# Designing a nanobody against a bacterial ANTAR domain-containing protein

Target, a bacterial ANTAR domain-containing protein: MPDQSTAGGNDTGPYFAELSKALMSDHDVTGTLQRICDLSLEVVPAAAFSAITVRRRRGRLETLAHTDEIALRCDELQYEFEEGPCIASALEDEPYLILSTSDDQRFPLWGPKVADLGVHSLISVQLSAAAIDPDRDPLGAINLYATKVDTFTEEDLQRLIVYGVHAGNALATSHLVTTLGEAVERRHEIGVAQGVLLQRYGLDQEQAFETLQRYSSHANVKLRDVAALVIEQGGLPASYKDVAQES

Starting nanobody (numbered sequentially, like the target): QVQLQESGGGLVQAGGSLRLSCTVSGRIYGGSVLGWFRQAAGKGREFVAAMGWVLGTTYHTDSVKGRFTISKDSAKNTMYLQMNSLKPEDTAVYYCAHIASGAQIEDLTGLPNWGQGTQVTVSS

Predicted complex (target, then binder):
Amino acid sequence: MPDQSTAGGNDTGPYFAELSKALMSDHDVTGTLQRICDLSLEVVPAAAFSAITVRRRRGRLETLAHTDEIALRCDELQYEFEEGPCIASALEDEPYLILSTSDDQRFPLWGPKVADLGVHSLISVQLSAAAIDPDRDPLGAINLYATKVDTFTEEDLQRLIVYGVHAGNALATSHLVTTLGEAVERRHEIGVAQGVLLQRYGLDQEQAFETLQRYSSHANVKLRDVAALVIEQGGLPASYKDVAQES
Amino acid sequence: QVQLQESGGGLVQAGGSLRLSCTVSGRIYGGSVLGWFRQAAGKGREFVAAMGWVLGTTYHTDSVKGRFTISKDSAKNTMYLQMNSLKPEDTAVYYCAHIASGAQIEDLTGLPNWGQGTQVTVSS
């Protein structure tokens, strides 16, 4: 293969500009992660499938983007066996190049099972914000899968490592990383609390939300804490004083 | 569905230049790679060059490196192959193809429909 250190024989400036634009085109977490996942196939076109493992609060790993159900299934097998290159890359600062899944001694439980699914080689690299904060834990991992042994080269791995740094930095410099788990949990709790109020008191969604806000304002506590109390009690607290005591 | 149409072929003297176009109908999403392939008389199709559609990363086979340049015009939804310093052995039908998710550049299994191609003939 030709020299791959120069994207298209062009100035690297336009490449980074296109990457930055593509990664900032969506404002939600899921859309951005899926875009990172999709574009990784342009970086390493030898890959058949791609998936992204994200590090959640308390260190739990979850696949939040994939280009094919086979890639998702391969990631799920890692979680079942508590073994795999995506887990290792997401938790440790070490990229993986697997030339044959059935033969790699590093993953003796996971490897043969993904080979049975038709996945025979793989590269995995971490999503890192190390350039911004070298002490920050890795954000997750990008995983590329192929249906034939010996598909990926060291050059492919290096290209994905560079991509992983840029994708990780773009994700880290957006508000998406800081709100990834908290925004989902907060919106879910508020929505569930609204549902409790709809069911118990016959309120519509707007009335339920306004009621939560009123309790939050009078008790001087966060809206989510009011929502949590509504969920726990199955209804509104008896007084604003009760909300403040529980906070 | 993506549809591809090649144009720009013709007859040219050795050492000359041609520019091929591949116009794309339909929407191209991120993660798409478009490629140029060629087929000389009596031979199989071979990879020439490819480009990641969004990021513009490019790949060339060794025999055309330095002579052929792949590029795009996103506003016109068109990929180009600029062929310079043409040699008689570059004579072939040139095809563009969309390399779908789950396919590899060097593996034609699962590629979408090929276009009709455009003939390039390089005379001595």
């Amino acid at each position: 293969m030709p020299d791959q250190s120069t994207a298209g024989g062009n100035d690297t400036g336009p490449y980074f500009a296109e990457l930055s634009k593509a990664l900032m085109s969506d404002h939600d977490v899921t859309g951005t992660l899926q875009r990172i996942c999709d574009l990784s196939l342009e970086v390493v076109p030898a890959a058949a499938f791609s998936a992204i493992t994200v590090r959640r609060r308390r260190g739990r790993l979850e696949t939040l983007a994939h280009t094919d159900e086979i890639a998702l299934r391969c990631d799920e097998l890692q979680y079942e066996f508590e073994e795999g290159p995506c887990i290792a890359s997401a938790l440790e600062d070490e990229p993986y190049l697997i030339l044959s899944t059935s033969d790699d001694q590093r993953f003796p439980l996971w490897g043969p099972k993904v080979a049975d699914l038709g996945v025979h080689s793989l590269i995995s690299v971490q999503l890192s914000a190390a350039a911004i904060d070298p002490d920050r834990d890795p954000l997750g991992a990008i995983n590329l899968y192929a249906t034939k042994v010996d598909t990926f080269t060291e050059e492919d791995l290096q290209r994905l490592i560079v991509y992983g740094v840029h994708a990780g930095n773009a994700l880290a410099t957006s508000h998406l990383v800081t709100t990834l788990g908290e925004a989902v949990e907060r919106r879910h709790e508020i929505g569930v609390a609204q549902g409790v109020l709809l069911q118990r008191y016959g309120l519509d969604q707007e009335q339920a939300f306004e009621t939560l806000q009123r309790y939050s304002s009078h008790a001087n506590v966060k809206l989510r804490d009011v929502a949590a109390l509504v969920i726990e009690q199955g209804g509104l607290p008896a007084s604003y004083k009760d909300v403040a005591q529980e906070s | 569905q993506v549809q591809l149409q090649e144009s720009g072929g013709g007859l040219v003297q050795a050492g000359g230049s041609l520019r091929l176009s591949c116009t794309v109908s339909g929407r191209i999403y991120g993660g798409s790679v478009l490629g140029w392939f060629r087929q000389a008389a009596g031979k199989g199709r071979e990879f020439v060059a490819a480009m990641g559609w969004v990021l513009g990363t490019t790949y060339h086979t060794d025999s055309v490196k330095g002579r052929f340049t792949i590029s795009k015009d996103s506003a016109k939804n068109t990929m180009y192959l600029q062929m310079n310093s043409l040699k008689p052995e570059d004579t072939a039908v040139y095809y563009c193809a969309h390399i779908a998710s789950g396919a590899q550049i060097e593996d034609l299994t699962g590629l979408p429909n090929w276009g009709q191609g455009t003939q390039v003939t390089v005379s001595s």

None of these binders has been made or assayed, so every structure and effect on binding is a prediction.

## Candidate 1

The binder edits Gly30 to His and Tyr59 to Lys are predicted to impair binding. In the starting design, Gly30 of CDR1 grazes target Asp38, Leu39 and Glu42. Tyr59 of CDR2 hydrogen-bonds to the target backbone at Glu42 and Val43 and rests against Pro45 and Arg159. The candidate cannot be placed reliably. Lysine may be a poor substitute for a ring beside a positive arginine, though either edit could be responsible.

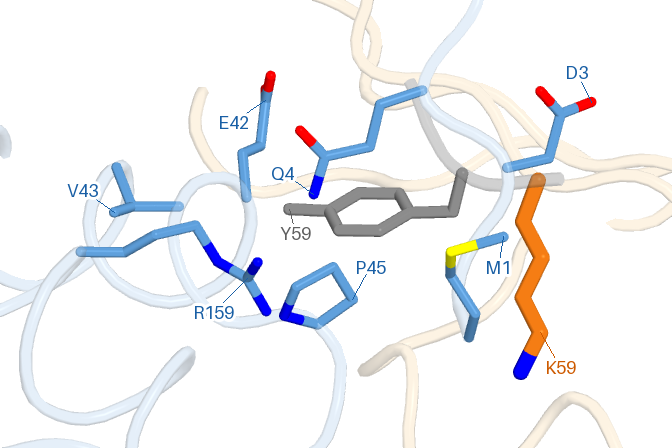
Tyr59 to Lys near target Glu42, Val43, Pro45 and Arg159, with the old side chain gray, the new one orange and target residues blue. These views use one predicted model apiece and draw its polar contacts as dashes; the description keeps to bonds found in a majority of the models.

## Candidate 2

Changing Gly52 to Pro and Gly102 to Ala puts the binder far behind in the prediction. The glycines, in CDR2 and CDR3, only brush target Glu42 and Ala48, respectively, and no convincing complex emerges without them. Proline restricts the backbone, so it may distort the adjoining stretch of CDR2 that hydrogen-bonds to Glu42.

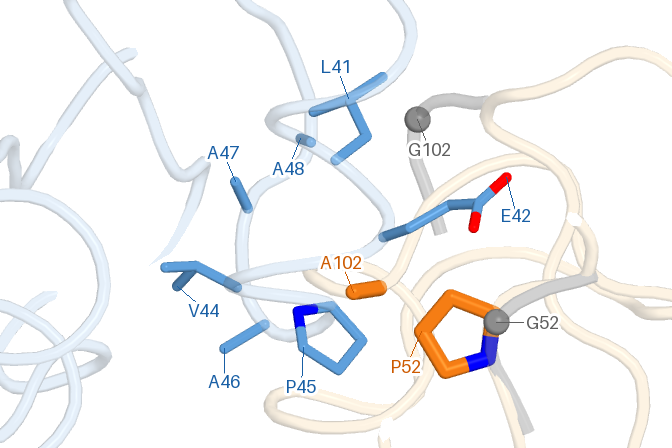
Gly52 to Pro and Gly102 to Ala, overlaid on the earlier pose near target Glu42 and Ala48.

## Candidate 3

With Gly31 to Ile and Asp107 to Ser, the binder ranks worse. Gly31 in CDR1 offers a backbone hydrogen bond to target Glu42, while Asp107 in CDR3 forms a salt bridge with target Lys148. The new pose is uncertain. Serine gives up the negative charge, and isoleucine may crowd a close backbone approach. The starting design remains the running best.

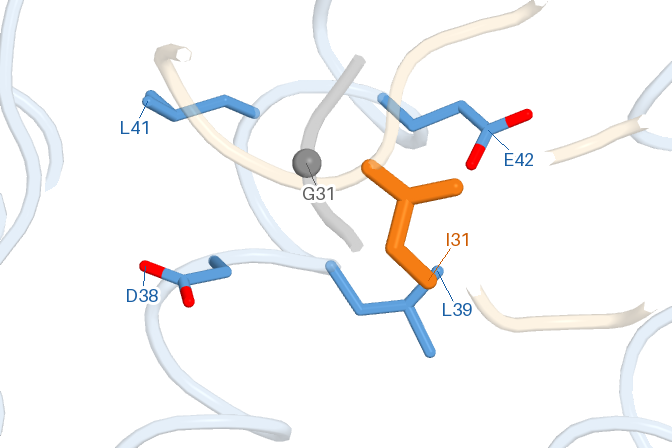
Gly31 to Ile beside target Asp38, Leu39, Leu41 and Glu42.

## Candidate 4

Ser32 to Asp and Ile105 to Glu are predicted to diminish binding sharply. Ser32 in CDR1 lies at the edge of target Glu42, and Ile105 in CDR3 leans on target Pro45. The candidate finds no dependable binding position. Plausibly, one new carboxylate is repelled by Glu42 while the other spoils a nonpolar contact.

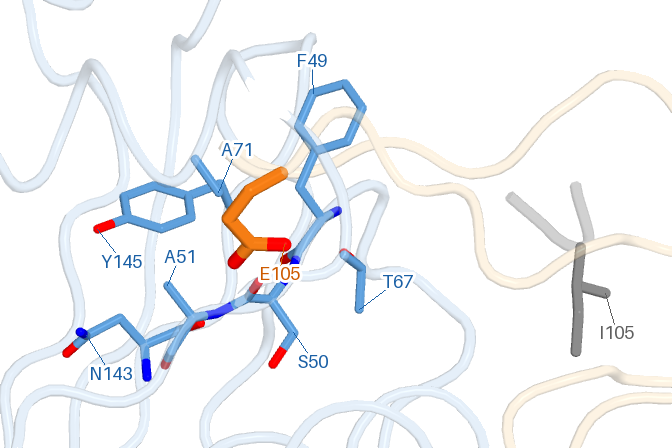
Ile105 to Glu, overlaid on the earlier pose, with target Phe49, Ser50, Asn143 and Tyr145.

## Candidate 5

Leu55 to Phe and Gly102 to Leu are predicted to improve binding, and both enter the running best. In CDR2, Phe55 keeps leucine's contacts with target Tyr15, Glu42 and Tyr163 and its backbone hydrogen bond to Glu42, but exchanges Leu19 and Leu39 for Val43. In CDR3, Leu102 reaches target Met1, Pro2 and Pro45, where glycine had only slight contact with Ala48. An aromatic ring among tyrosines and a leucine against prolines both seem good matches.

The pose also shifts. Binder Ser32 gains a hydrogen bond to target Glu42, framework Phe47 meets target Pro2, and Thr58 pairs its backbone with that of target Ser5. Binder Gly31 and Thr57 lose their hydrogen bonds to Glu42, and Val54 loses its packing there. With so much moving, neither edit can claim the gain alone.

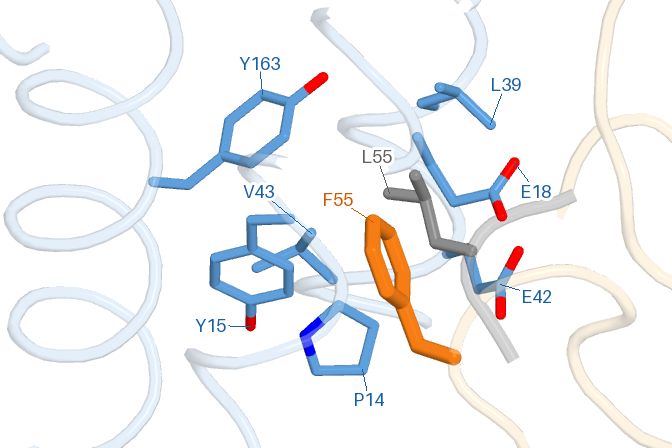
Leu55 to Phe among target Tyr15, Leu39, Glu42, Val43 and Tyr163.

## Candidate 6

The pairing of Ser32 to Thr with Ala100 to Leu ranks far worse. In the running best, Ser32 hydrogen-bonds to target Glu42, and Ala100 in CDR3 skims target Leu41. The edited binder has no trustworthy pose. Threonine retains a hydroxyl, so the added bulk at position 100 is the likelier problem, although this pair cannot settle it.

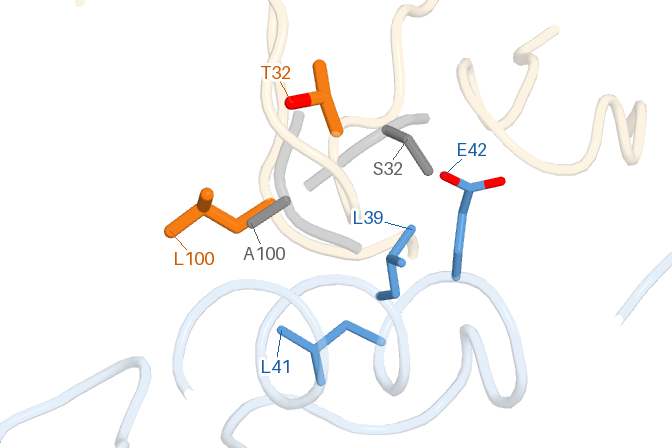
Ser32 to Thr and Ala100 to Leu near target Leu39, Leu41 and Glu42.

## Candidate 7

Leu102 to Ile and Glu106 to Arg, both in CDR3, come out behind in the prediction. Ile102 keeps target Pro45 but loses Met1 and Pro2. Glu106 forms a salt bridge with target Lys148, whereas Arg106, now sharing the lysine's charge, has no lasting partner. Framework Lys65 also loses its salt bridge to target Asp3. These losses apparently outweigh new contacts from binder Gly31, Phe55 and Ser101 to target Asp38, Leu19 and Ala48, respectively.

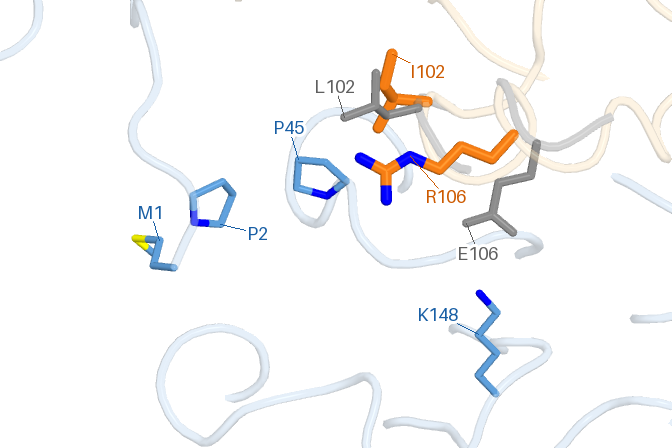
Leu102 to Ile and Glu106 to Arg with target Met1, Pro2, Pro45 and Lys148.

## Candidate 8

Making Phe55 to Lys and Tyr59 to His in CDR2 is predicted to impair binding severely. Phe55 sits among target Tyr15, Val43 and Tyr163, and Tyr59 now lies against target Gln4 and Pro45. No clear arrangement of the complex survives. Although target Glu42 is close, lysine's charge is probably ill suited to the largely nonpolar patch, and histidine offers less surface than tyrosine.

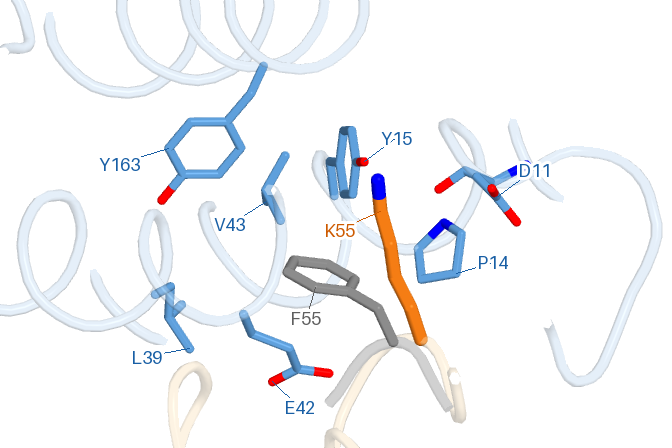
Phe55 to Lys, overlaid on the earlier pose near target Tyr15, Glu42, Val43 and Tyr163.

## Candidate 9

After Gly56 to Lys and Ser101 to Lys, the binder falls far behind in the prediction. Gly56 in CDR2 gives a backbone hydrogen bond to target Glu42. Ser101 in CDR3 touches target Leu41 and hydrogen-bonds to the backbone of target Ala47. The candidate's placement is unresolved, perhaps because long side chains cannot fit where these small residues approach so closely.

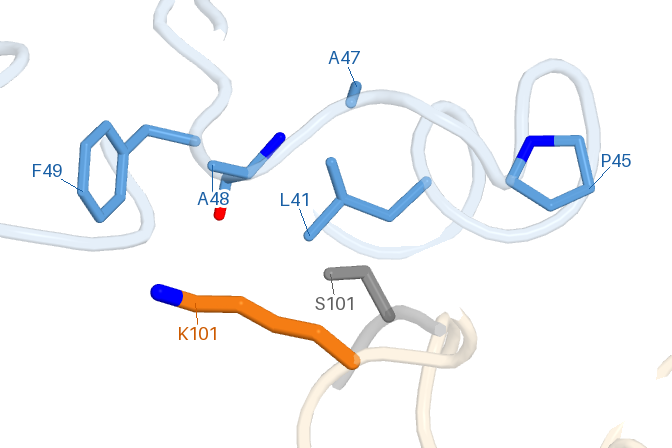
Ser101 to Lys near target Leu41, Pro45, Ala47 and Ala48.

## Candidate 10

Two CDR1 edits, Ser32 to Thr and Val33 to Thr, are predicted to boost binding. Thr32 preserves the hydrogen bond to target Glu42 and adds contact with target Leu39, as might be expected from a hydroxyl with a methyl beside it. Thr33 lightly touches Glu42, where valine had no consistent contact. Both edits are carried forward. Since Thr32 is accommodated here, suspicion in candidate 6 falls more heavily on Leu100.

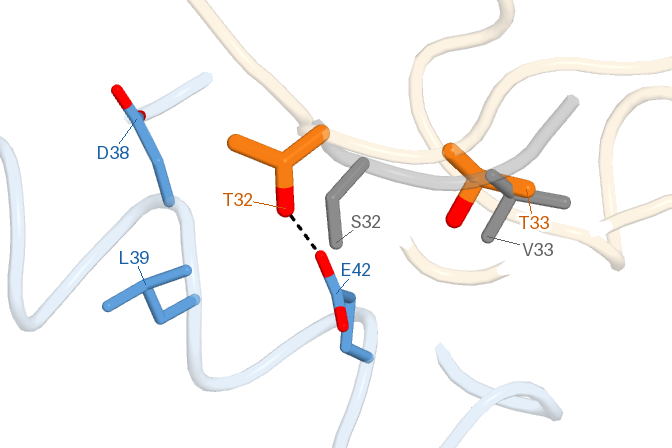
Ser32 to Thr and Val33 to Thr beside target Asp38, Leu39 and Glu42.

## Candidate 11

Gly30 to Ile with Ala103 to Ser is predicted to diminish binding greatly. Gly30 now makes a backbone hydrogen bond to target Asp38. Ala103 in CDR3 pairs its backbone with that of target Pro45 and nestles against target Ala48. The edited complex is too uncertain to read. Isoleucine may obstruct CDR1, or serine may put a hydroxyl where a plain methyl fits better.

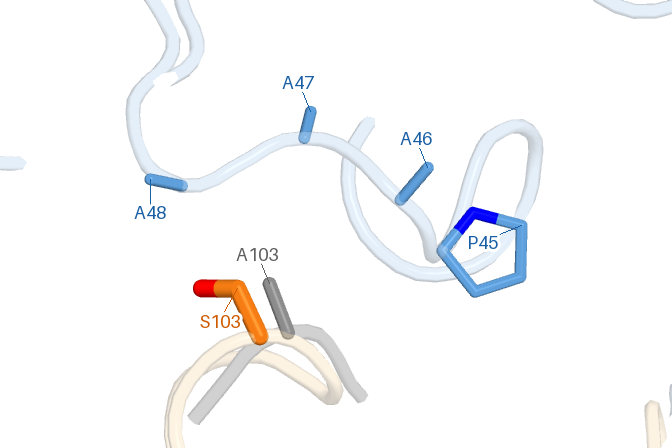
Ala103 to Ser alongside target Pro45, Ala46, Ala47 and Ala48.

## Candidate 12

The binder ranks far worse with Thr32 to Arg and Trp53 to Asn. Thr32 contacts target Leu39 and hydrogen-bonds to target Glu42, which also binds the backbone of Trp53 in CDR2. No credible pose results. Arginine complements glutamate in charge but may be too long for this spot, and removing tryptophan could unsettle the loop.

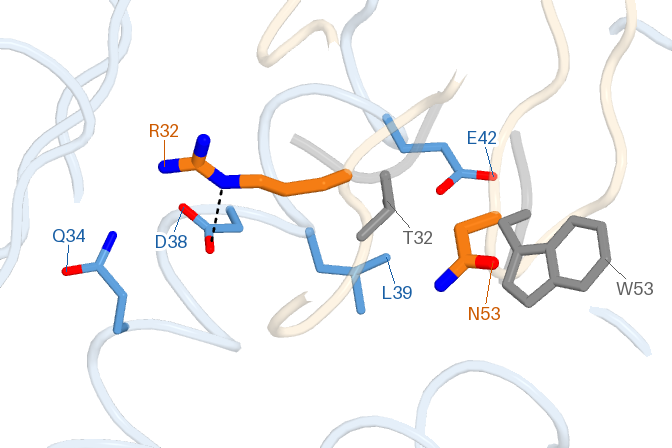
Thr32 to Arg and Trp53 to Asn near target Asp38, Leu39 and Glu42.

## Candidate 13

Phe55 to Met and Ser101 to Phe bring a large predicted loss of binding. In the running best, Phe55 spreads across target Tyr15, Glu18, Leu19, Leu39, Glu42, Val43 and Tyr163, while Ser101 hydrogen-bonds to the backbone of target Ala47. The candidate does not dock convincingly. Flexible methionine may fill the patch less well than a ring, and Phe101 replaces a bonding hydroxyl with considerable bulk.

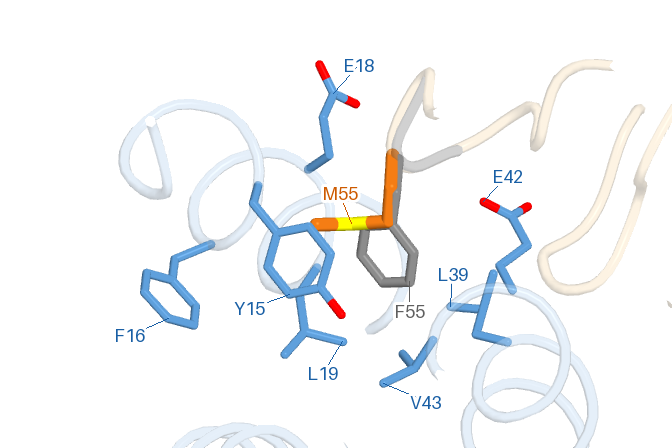
Phe55 to Met, overlaid on the earlier pose among target Tyr15, Leu19, Leu39 and Val43.

## Candidate 14

Tyr29 to Trp and Leu102 to Val leave predicted binding about the same. In CDR1, Trp29 reaches target Arg35, where tyrosine had no regular partner. The shorter Val102 holds target Pro45 but lets go of Pro2. Binder Val54, Ser101 and Ala103 gain contacts with target Ala22, Ala48 and Ala46, respectively. Meanwhile, Thr32 loses target Leu39 and its hydrogen bond to Glu42, and Ser101 loses target Leu41. Gains and losses seem to cancel, and neither edit is kept.

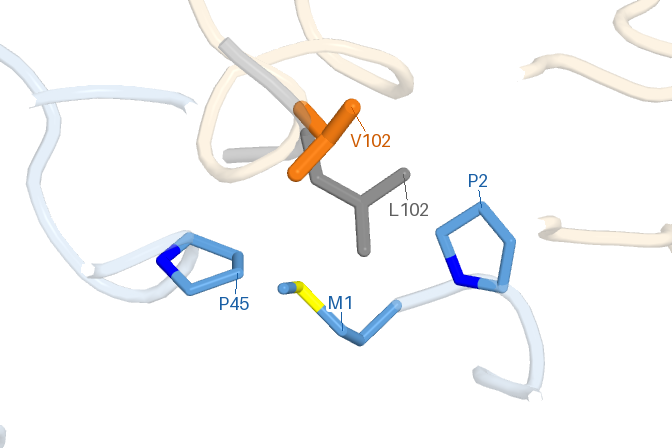
Leu102 to Val with target Met1, Pro2 and Pro45.

## Candidate 15

With Tyr29 to Ser and Ile105 to Leu, the binder comes out ahead in the prediction and becomes the running best. Ser29 makes glancing contact with target Asp38, and Leu105 rests on target Pro2 just as isoleucine does. Binder Leu102 gains a backbone hydrogen bond with target Pro45 but loses Pro2, and Ser101 loses target Leu41. CDR3 may be seated better, but these modest differences do not clearly explain the gain.

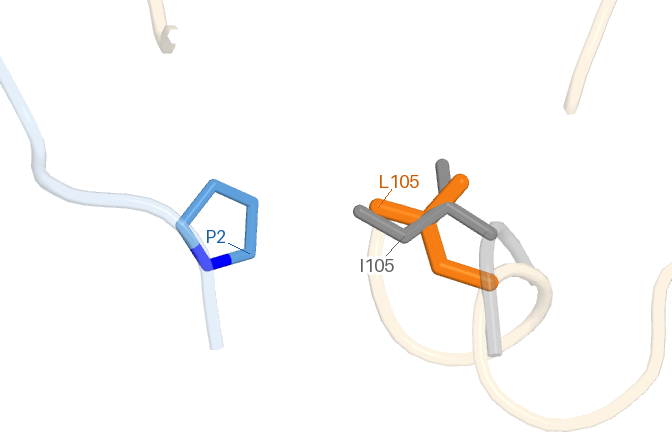
Ile105 to Leu beside target Pro2.

## Candidate 16

Phe55 to Arg and Leu102 to Met are predicted to impair binding heavily. Phe55 covers the target patch around Tyr15, Leu39, Val43 and Tyr163, and Leu102 lies against target Met1 and Pro45. The candidate lacks a well-defined pose. As with lysine, a charge at position 55 probably suits the patch poorly, though methionine's part cannot be separated.

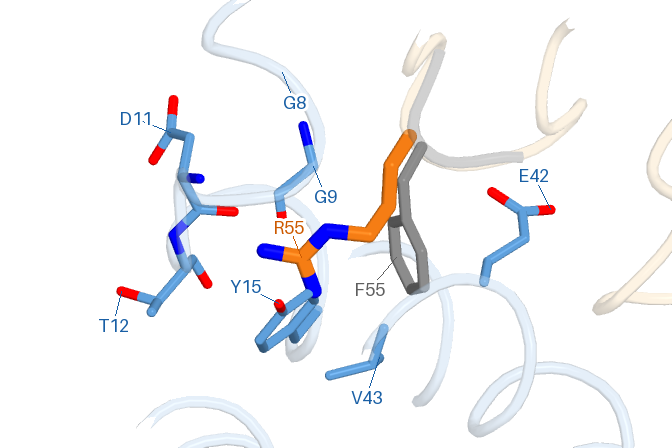
Phe55 to Arg, overlaid on the earlier pose near target Asp11, Tyr15, Glu42 and Val43.

## Candidate 17

Thr58 to Tyr together with Ala100 to Trp ranks far worse. In CDR2, Tyr58 keeps the backbone pairing with target Ser5 and adds packing against it. Trp100, despite its size, only grazes target Leu41, as alanine does. Binder Gly56 gains a backbone hydrogen bond to target Glu42, while Thr32 loses its packing there. These contacts do not account for so large a drop, though both candidates that enlarge position 100 fare badly.

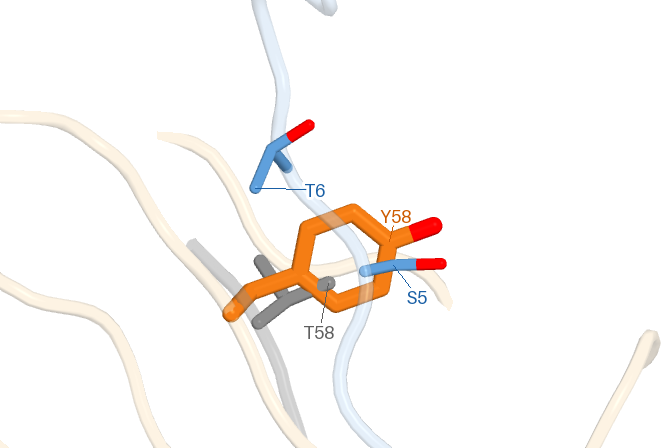
Thr58 to Tyr next to target Ser5 and Thr6.

## What the target wants from a binder

The best design overall is candidate 15: QVQLQESGGGLVQAGGSLRLSCTVSGRISGGTTLGWFRQAAGKGREFVAAMGWVFGTTYHTDSVKGRFTISKDSAKNTMYLQMNSLKPEDTAVYYCAHIASLAQLEDLTGLPNWGQGTQVTVSS

It carries Tyr29 to Ser, Ser32 to Thr, Val33 to Thr, Leu55 to Phe, Gly102 to Leu and Ile105 to Leu. It ranks far better than the start in the prediction, with moderate confidence in its interface.

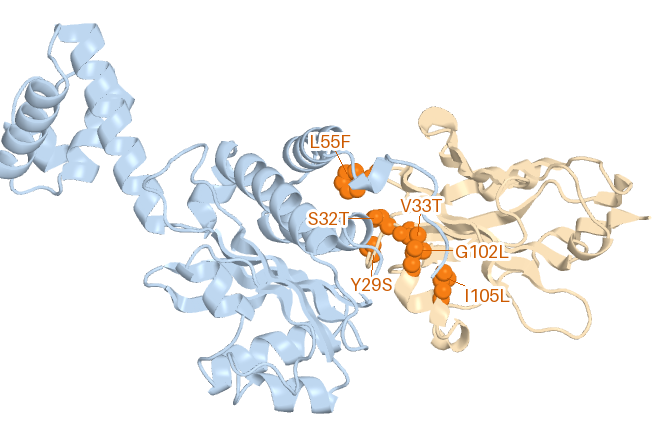
The final complex, with the target pale blue, the binder pale orange and side chains that differ from the start as orange spheres.

Because the edits come in pairs, preferences at single positions remain inferences. The predictions favor a binder that surrounds target Glu42 with hydrogen bonds, here from the Thr32 hydroxyl and the backbones of Trp53, Val54 and Phe55. They favor an aromatic ring at position 55 to cover target Tyr15, Leu39, Val43 and Tyr163.

Around target Pro45 and the N-terminus, they favor tyrosine at binder position 59 and branched nonpolar side chains, here leucines, at 102 and 105. Binder Ser101 supplies a short hydrogen bond donor for the backbone of target Ala47, and Ala103 a methyl for Ala48. Backbone pairing from binder Thr58 and His60 holds target Ser5 and Asp3, while binder Glu106 and Lys65 complement the charges of target Lys148 and Asp3.

The predictions argue against proline at binder position 52, bulk at 30, 31, 56, 100 or 101, charge at 32, 55 or 105, and a positive side chain facing target Lys148.